Designing a minibinder against a Campylobacter CZB domain

A tyrosine sits amid leucines and isoleucines on a helical face of the CZB domain-containing protein from Campylobacter hyointestinalis, with charged residues around the rim. This patch is the target site for a 70-residue minibinder. Every structure and binding outcome here comes from prediction, and none from measurement.

Target sequence: MIATDIFVSLAKLDHVIFKIIGYGHVLTKDYESMGDHLSCRLGKWYAGAGKEAFGTTPQYSKLIEPHKHVHESINKAIELSKNHSSNDKVLEQFNKAEEESSKLFNIFNEMVEAKTCSMG

Starting binder: SEEEEDEEEFEEKMLELIYKVLLEHANENSSPEARIEAFRALLDFSDKLSESQREKLAKRFFEAIKEFFQ

Folding the sequences together gives this model.
Amino acid sequence: MIATDIFVSLAKLDHVIFKIIGYGHVLTKDYESMGDHLSCRLGKWYAGAGKEAFGTTPQYSKLIEPHKHVHESINKAIELSKNHSSNDKVLEQFNKAEEESSKLFNIFNEMVEAKTCSMG
Amino acid sequence: SEEEEDEEEFEEKMLELIYKVLLEHANENSSPEARIEAFRALLDFSDKLSESQREKLAKRFFEAIKEFFQ
Repeated sequence: MIATDIFVSLAKLDHVIFKIIGYGHVLTKDYESMGDHLSCRLGKWYAGAGKEAFGTTPQYSKLIEPHKHVHESINKAIELSKNHSSNDKVLEQFNKAEEESSKLFNIFNEMVEAKTCSMG
Repeated sequence: SEEEEDEEEFEEKMLELIYKVLLEHANENSSPEARIEAFRALLDFSDKLSESQREKLAKRFFEAIKEFFQ
């Protein structure tokens, strides 16, 4: 019984930092792409312990798309900036990352709430 | 001197814009729009910088991330 709220807090923080570092790559003109959603701590948990603990829950299956979209939108923003696209196009991708991040975090909140209720 | 005052003003503005981005992203209740507008302000500021100022911005931005999220 790993404390789900602790892991969720770490996963949220990881992705707040991930996005801000992605912003930094555009801001500083260091256009290195970042890792995909499979390589981060959440992605590894999703394929391993998370699957074992939550694999039959509706929240588990809902995580994959917004998580993937956060990583893809950040990397697309960096690529667009590298290719001299307008700031508006770059910011559109960062905005998509923020929207998908909100979806991801809401699913995490649902997962924590469902776990709390089932422990009764 | 004027050069010292200009450097202090640059530093203050740079840090203000950096920490506004960090604060918006640390606040789960902030909207995507608020986070993006904070970054837009920093990005617009960065577009006007010399290469040496941009290097300072880069250093301070990543230092601020470390300090803020320890």

The binder's first helix meets target Ile20 and that tyrosine, Tyr23. Its second covers target Leu27 and the stretch from Asn87 to Glu99, and its third runs along target Leu13 to Lys29. Each trial mutates the parent sequence, meaning the best binder so far.

Trial 1. Leu42 to Ile with Phe69 to Met scores far below the parent sequence. Position 42 still touches target Leu27. Phe69, however, spans target Leu13, Val16, Ile17 and Ile20, whereas methionine reaches only Ile17, so lost hydrophobic coverage is the likelier cause.

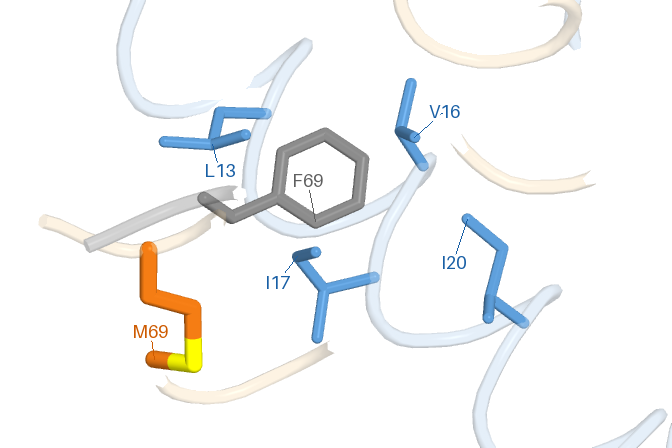
Phe69 to Met, with the old side chain gray, the new one orange, and target Leu13, Val16, Ile17 and Ile20 blue. Dashes in these pictures mark polar contacts in a single prediction; the text follows the consensus of the predictions, so the two can differ.

Trial 2. Arg40 to Leu and Leu43 to Met are predicted to impair binding severely. In the parent, Arg40 forms a salt bridge with target Asp88, Leu43 rests on target Asn87, and both touch target Leu91. The variant cannot be placed reliably, perhaps partly because leucine cannot replace the charge pair.

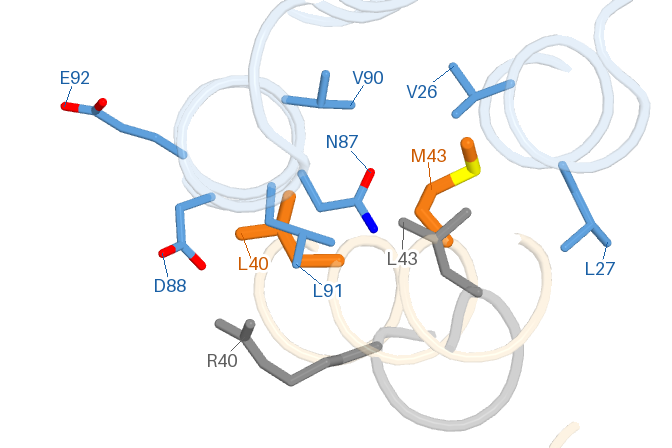
Arg40 to Leu and Leu43 to Met, overlaid on the parent pose near target Asn87, Asp88 and Leu91.

Trial 3. With Arg40 to Val and Ser46 to His, the modelled interaction gets much weaker, and no dependable pose emerges. Target Asp88 again loses its charged partner, while a ring replaces a serine that only grazes target Leu27. Either change could be responsible.

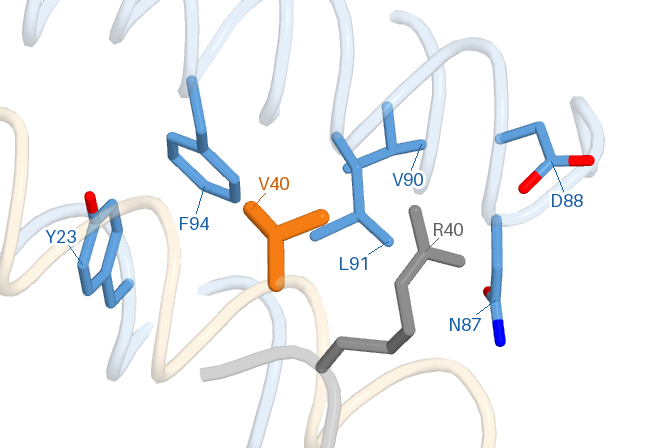
Arg40 to Val, overlaid on the parent pose near target Asp88 and Leu91.

Trial 4. Ile36 to Met plus Asp44 to Leu scores far below the parent, leaving the binder's placement uncertain. Ile36 lies against target Phe94, Asn95 and Glu98, while Asp44 hardly reaches target Asn87. Flexible methionine may fit less well than branched isoleucine, though its effect is not isolated.

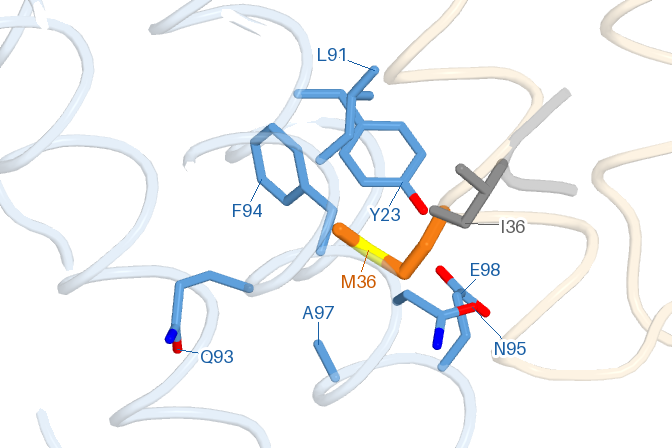
Ile36 to Met, overlaid on the parent pose near target Phe94, Asn95 and Glu98.

Trial 5. Leu42 to Arg and Ser46 to Tyr greatly weaken the modelled interaction. Leu42 leans on target Leu27, which Ser46 just brushes. A charge and a bulky ring may be hard to accommodate beside that leucine, but the variant has no trustworthy pose to confirm this.

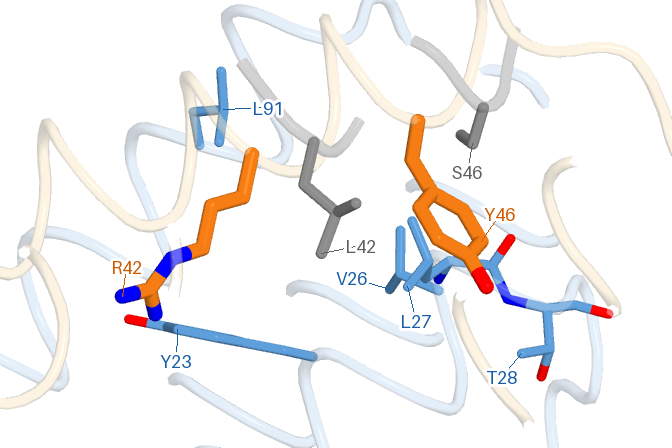
Leu42 to Arg and Ser46 to Tyr, overlaid on the parent pose near target Leu27.

Trial 6. Leu22 to Val with Leu43 to Ala is predicted to impair binding heavily, and the docking becomes unclear. Both mutations shorten contacting side chains: Leu22 meets target Ile20, and Leu43 meets target Asn87 and Leu91. The smaller replacements plausibly leave gaps.

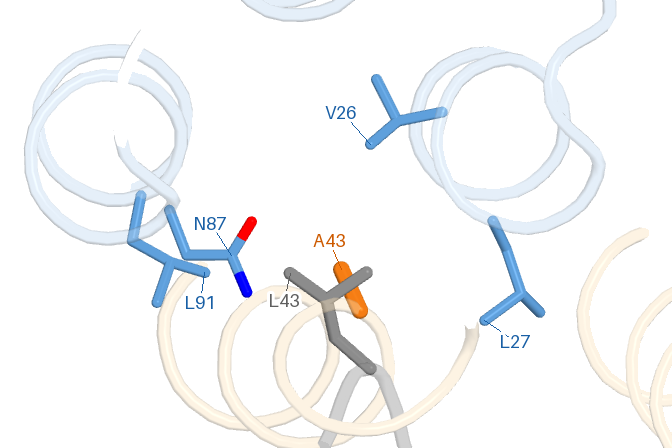
Leu43 to Ala, overlaid on the parent pose near target Asn87 and Leu91.

Trial 7. Glu33 to Leu and Leu43 to Phe score far below the parent, again without a settled pose. Glu33 only skims target Asn95, so suspicion falls on position 43. Methionine, alanine and phenylalanine there all accompany large losses, suggesting that the space beside target Asn87 and Leu91 suits leucine's shape.

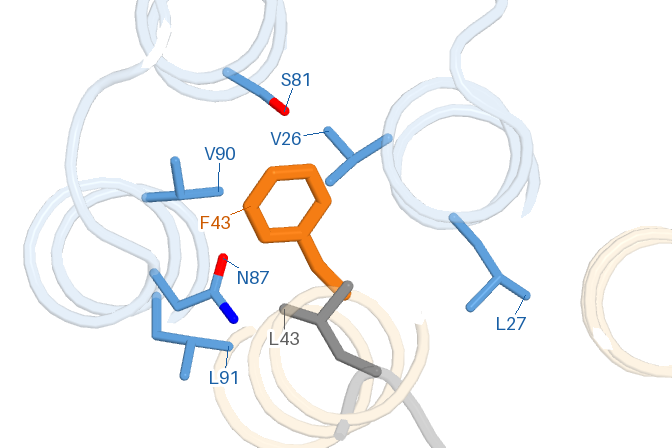
Leu43 to Phe, overlaid on the parent pose near target Leu27, Asn87 and Leu91.

Trial 8. After Ile36 to Tyr and Phe62 to Ala, the modelled interaction is far weaker and its geometry unreliable. Tyrosine may crowd the spot where Ile36 meets target Phe94 and Asn95. Alanine, meanwhile, removes the ring that covers target Ile21 and Gly24.

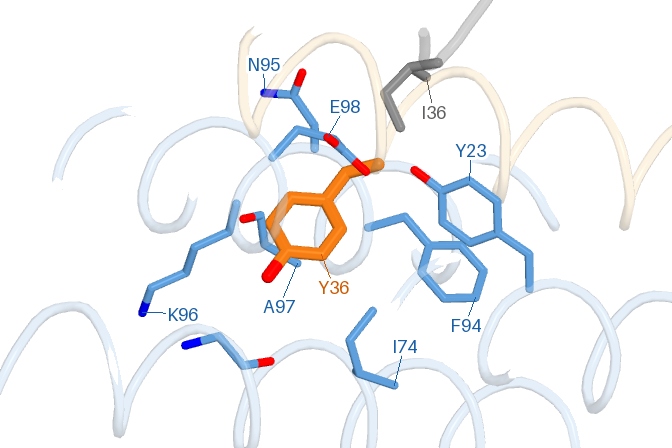
Ile36 to Tyr, overlaid on the parent pose near target Phe94, Asn95 and Glu98.

Trial 9. Phe39 to Arg with Leu57 to His sharply impairs predicted binding, and no credible pose remains. Phe39 nestles among target Tyr23, Leu27, Leu91 and Phe94, and Leu57 also touches that Leu27. Burying charged or polar groups in this greasy centre is probably costly.

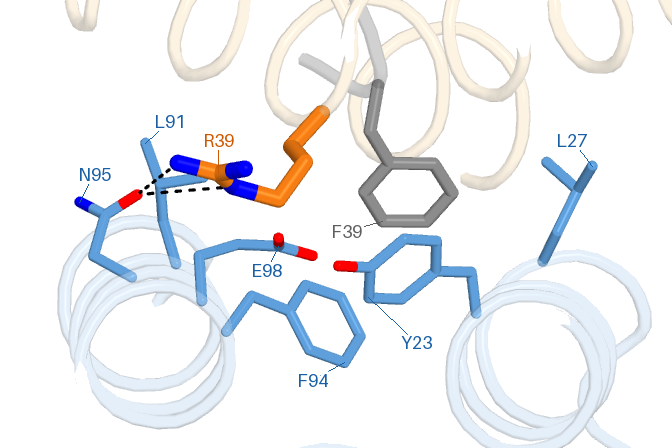
Phe39 to Arg among target Tyr23, Leu27, Leu91 and Phe94.

Trial 10. His25 to Tyr and Asp47 to Glu score about level with the parent, which stays in place. Tyrosine keeps histidine's hydrogen bonds to target Tyr23 and Glu98 and extends its packing to target Val16. Glutamate loses aspartate's hydrogen bond to target Asn87. The effects may cancel, or both may be small.

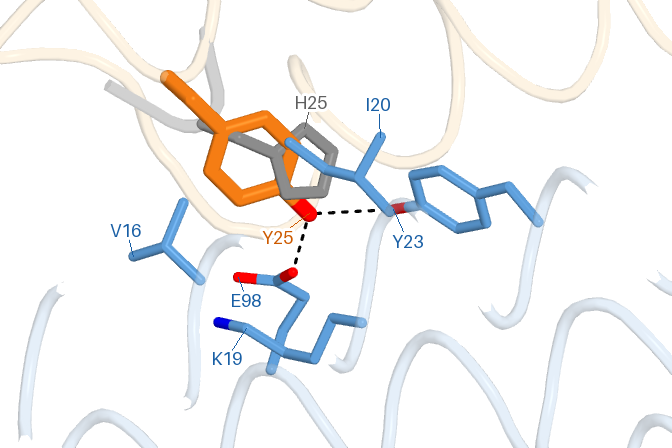
His25 to Tyr beside target Val16, Ile20, Tyr23 and Glu98.

Trial 11. Arg54 to Phe and Ala58 to Lys make the modelled interaction stronger. Arg54 holds a positive charge close to target Lys29, whereas phenylalanine lies against both that lysine and target Thr28 without the repulsion. Lys58 keeps alanine's contact with Thr28, which binder Phe62 now touches too. Charge relief is a plausible explanation, though the mutations are not tested separately. Both enter the parent sequence.

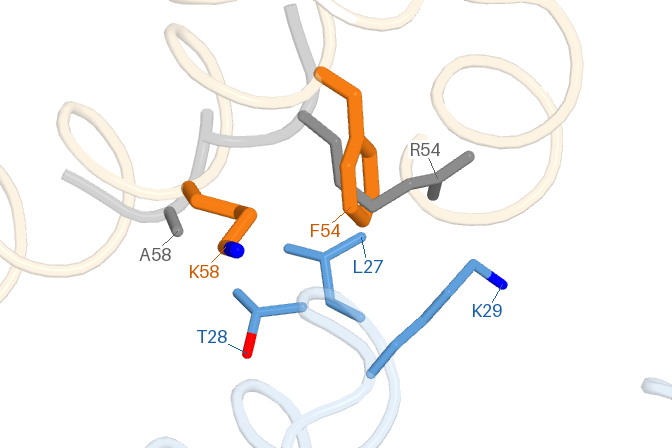
Arg54 to Phe and Ala58 to Lys beside target Leu27, Thr28 and Lys29.

Trial 12. Leu22 to Tyr with His25 to Val is predicted to improve binding. Tyr22 stays on target Ile20, while Val25 gives up a hydrogen bond to target Glu98 and touches target Lys19, Ile20 and Tyr23. Elsewhere, binder Glu28 gains a hydrogen bond to target Asn109, and binder Ile36 and Phe39 reach target Tyr23 and Val26 respectively, although some contacts, including those to target Ile21, disappear. The benefit may come from this wider resettling. Both mutations are carried forward.

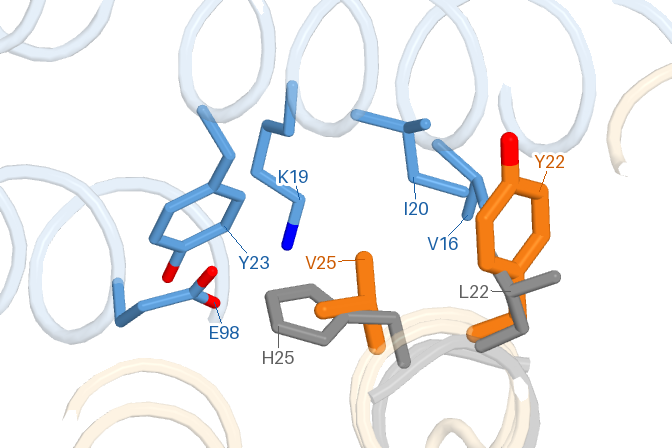
Leu22 to Tyr and His25 to Val beside target Lys19, Ile20 and Tyr23.

Trial 13. Glu28 to Asp and Phe61 to His score below the new parent. The shorter acid keeps the salt bridge to target Lys12 but no longer reaches target Phe105 or Asn109. Histidine stays on target Gly24 and Leu27 while trading Ile20 for Thr28. Either loss could matter.

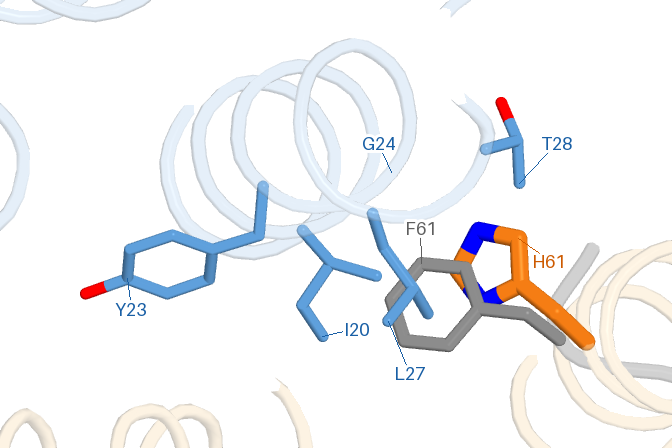
Phe61 to His beside target Ile20, Gly24, Leu27 and Thr28.

Trial 14. With Arg35 to Met and Phe61 to Gln, the modelled interaction gets much weaker. Methionine removes a like charge near target Lys19, but also the salt bridge to target Glu98. Glutamine retains target Leu27 and lets go of Ile20 and Gly24. Any charge relief appears to be outweighed.

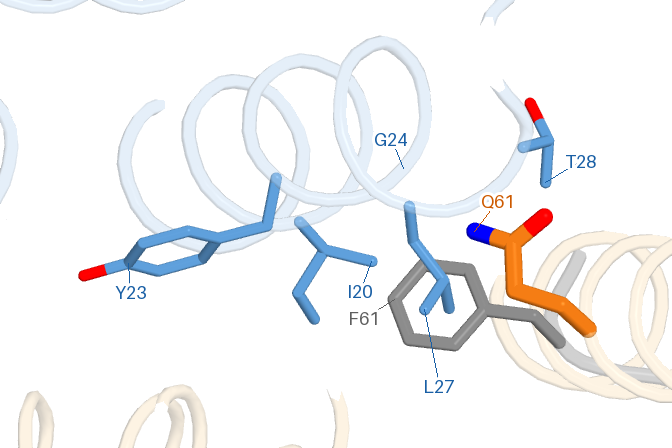
Phe61 to Gln beside target Ile20, Gly24 and Leu27.

Trial 15. Asp47 to Tyr and Phe54 to Tyr leave predicted binding about the same, and neither is kept. Tyr47 preserves the hydrogen bond to target Asn87. Tyr54 exchanges packing against target Thr28 and Lys29 for a hydrogen bond to the backbone of target Leu27, seemingly an even trade.

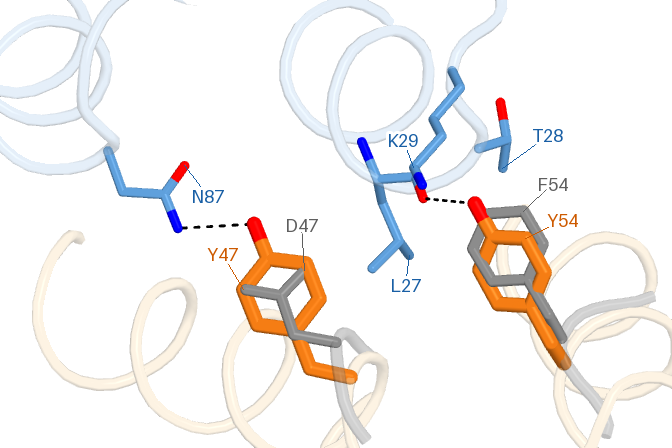
Asp47 to Tyr and Phe54 to Tyr beside target Leu27, Thr28, Lys29 and Asn87.

Trial 16. Arg40 to Phe plus Leu43 to Ile scores far below the parent, with no convincing placement. The pair removes the charge facing target Asp88 and reshapes a side chain that now touches target Leu27 and Asn87. This echoes the earlier losses at both positions without separating them.

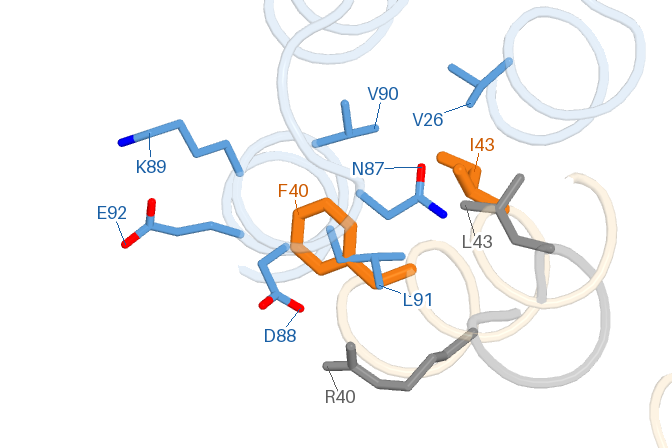
Arg40 to Phe and Leu43 to Ile, overlaid on the parent pose near target Asn87, Asp88 and Leu91.

Trial 17. Leu49 to Ala and Leu57 to Val leave the modelled interaction essentially unchanged, so the parent stands. Position 49 sits in a loop with no consistent target contact, and valine at 57 still reaches target Leu27, which probably explains the tolerance.

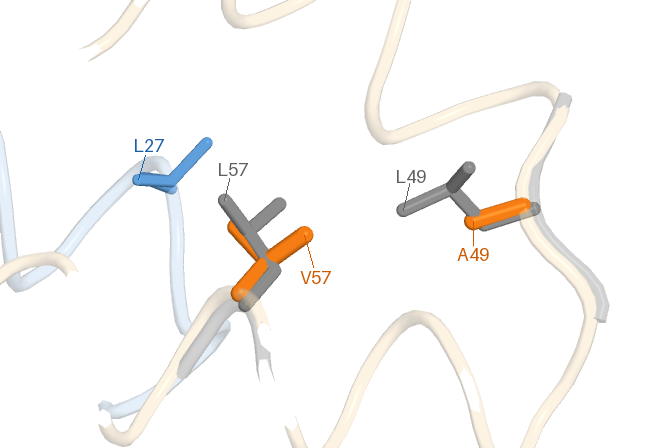
Leu49 to Ala and Leu57 to Val, with target Leu27.

Trial 18. Glu28 to Asp with Phe39 to Asp is predicted to impair binding greatly, and the pose is unresolved. Glu28 normally reaches target Lys12, Phe105 and Asn109, but shortening it in trial 13 accompanies a milder loss. The likelier culprit is an acid replacing the ring among target Tyr23, Val26, Leu27, Leu91 and Phe94.

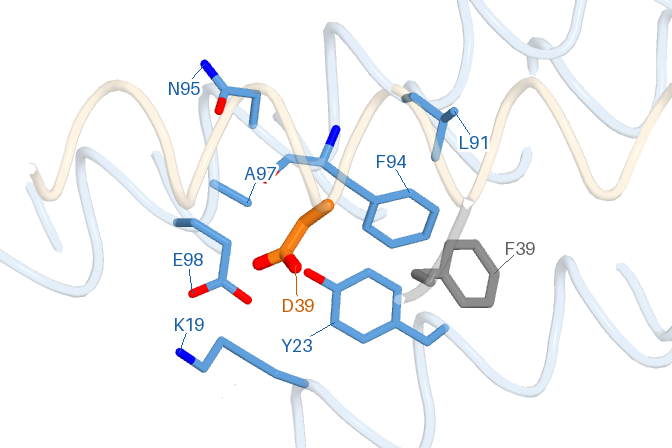
Phe39 to Asp, overlaid on the parent pose near target Tyr23, Leu91 and Phe94.

The best design is the one from trial 12, carrying Leu22 to Tyr, His25 to Val, Arg54 to Phe and Ala58 to Lys. It scores far above the start, and its interface is predicted with confidence.

Final binder: SEEEEDEEEFEEKMLELIYKVYLEVANENSSPEARIEAFRALLDFSDKLSESQFEKLKKRFFEAIKEFFQ

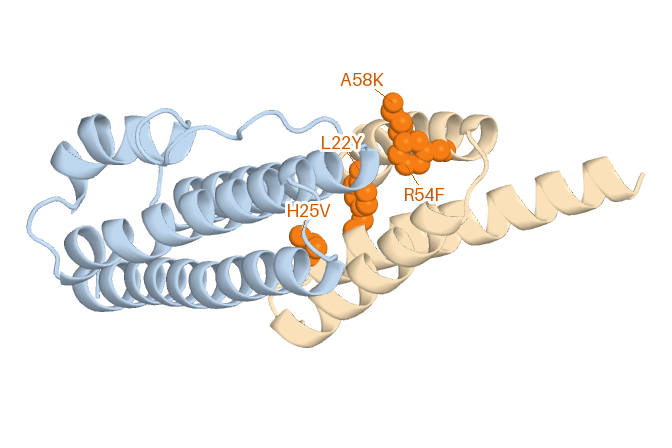
The final complex, with the target pale blue, the binder pale orange and the mutated side chains as orange spheres.

For this target, the predictions favor broad hydrophobic coverage: binder Phe39 against target Tyr23 and its neighbours, Phe61 across target Ile20, Gly24 and Leu27, and Phe69 over target Leu13 to Ile20, supported by binder Ile36, Leu42 and Leu43. At the rim they favor long, complementary charges, with binder Glu28, Arg35 and Arg40 facing target Lys12, Glu98 and Asp88 respectively. They also favor an uncharged ring at binder position 54 together with Lys58, and Tyr22 together with Val25, while positions 47, 49 and 57 allow some variation.

Because the mutations come in pairs, these individual preferences remain inferences. The designs predicted to fare worst put charge into the hydrophobic centre, strip away the contacting phenylalanine rings, reshape binder Ile36 or Leu43, or give up the salt bridges to target Asp88 and Glu98.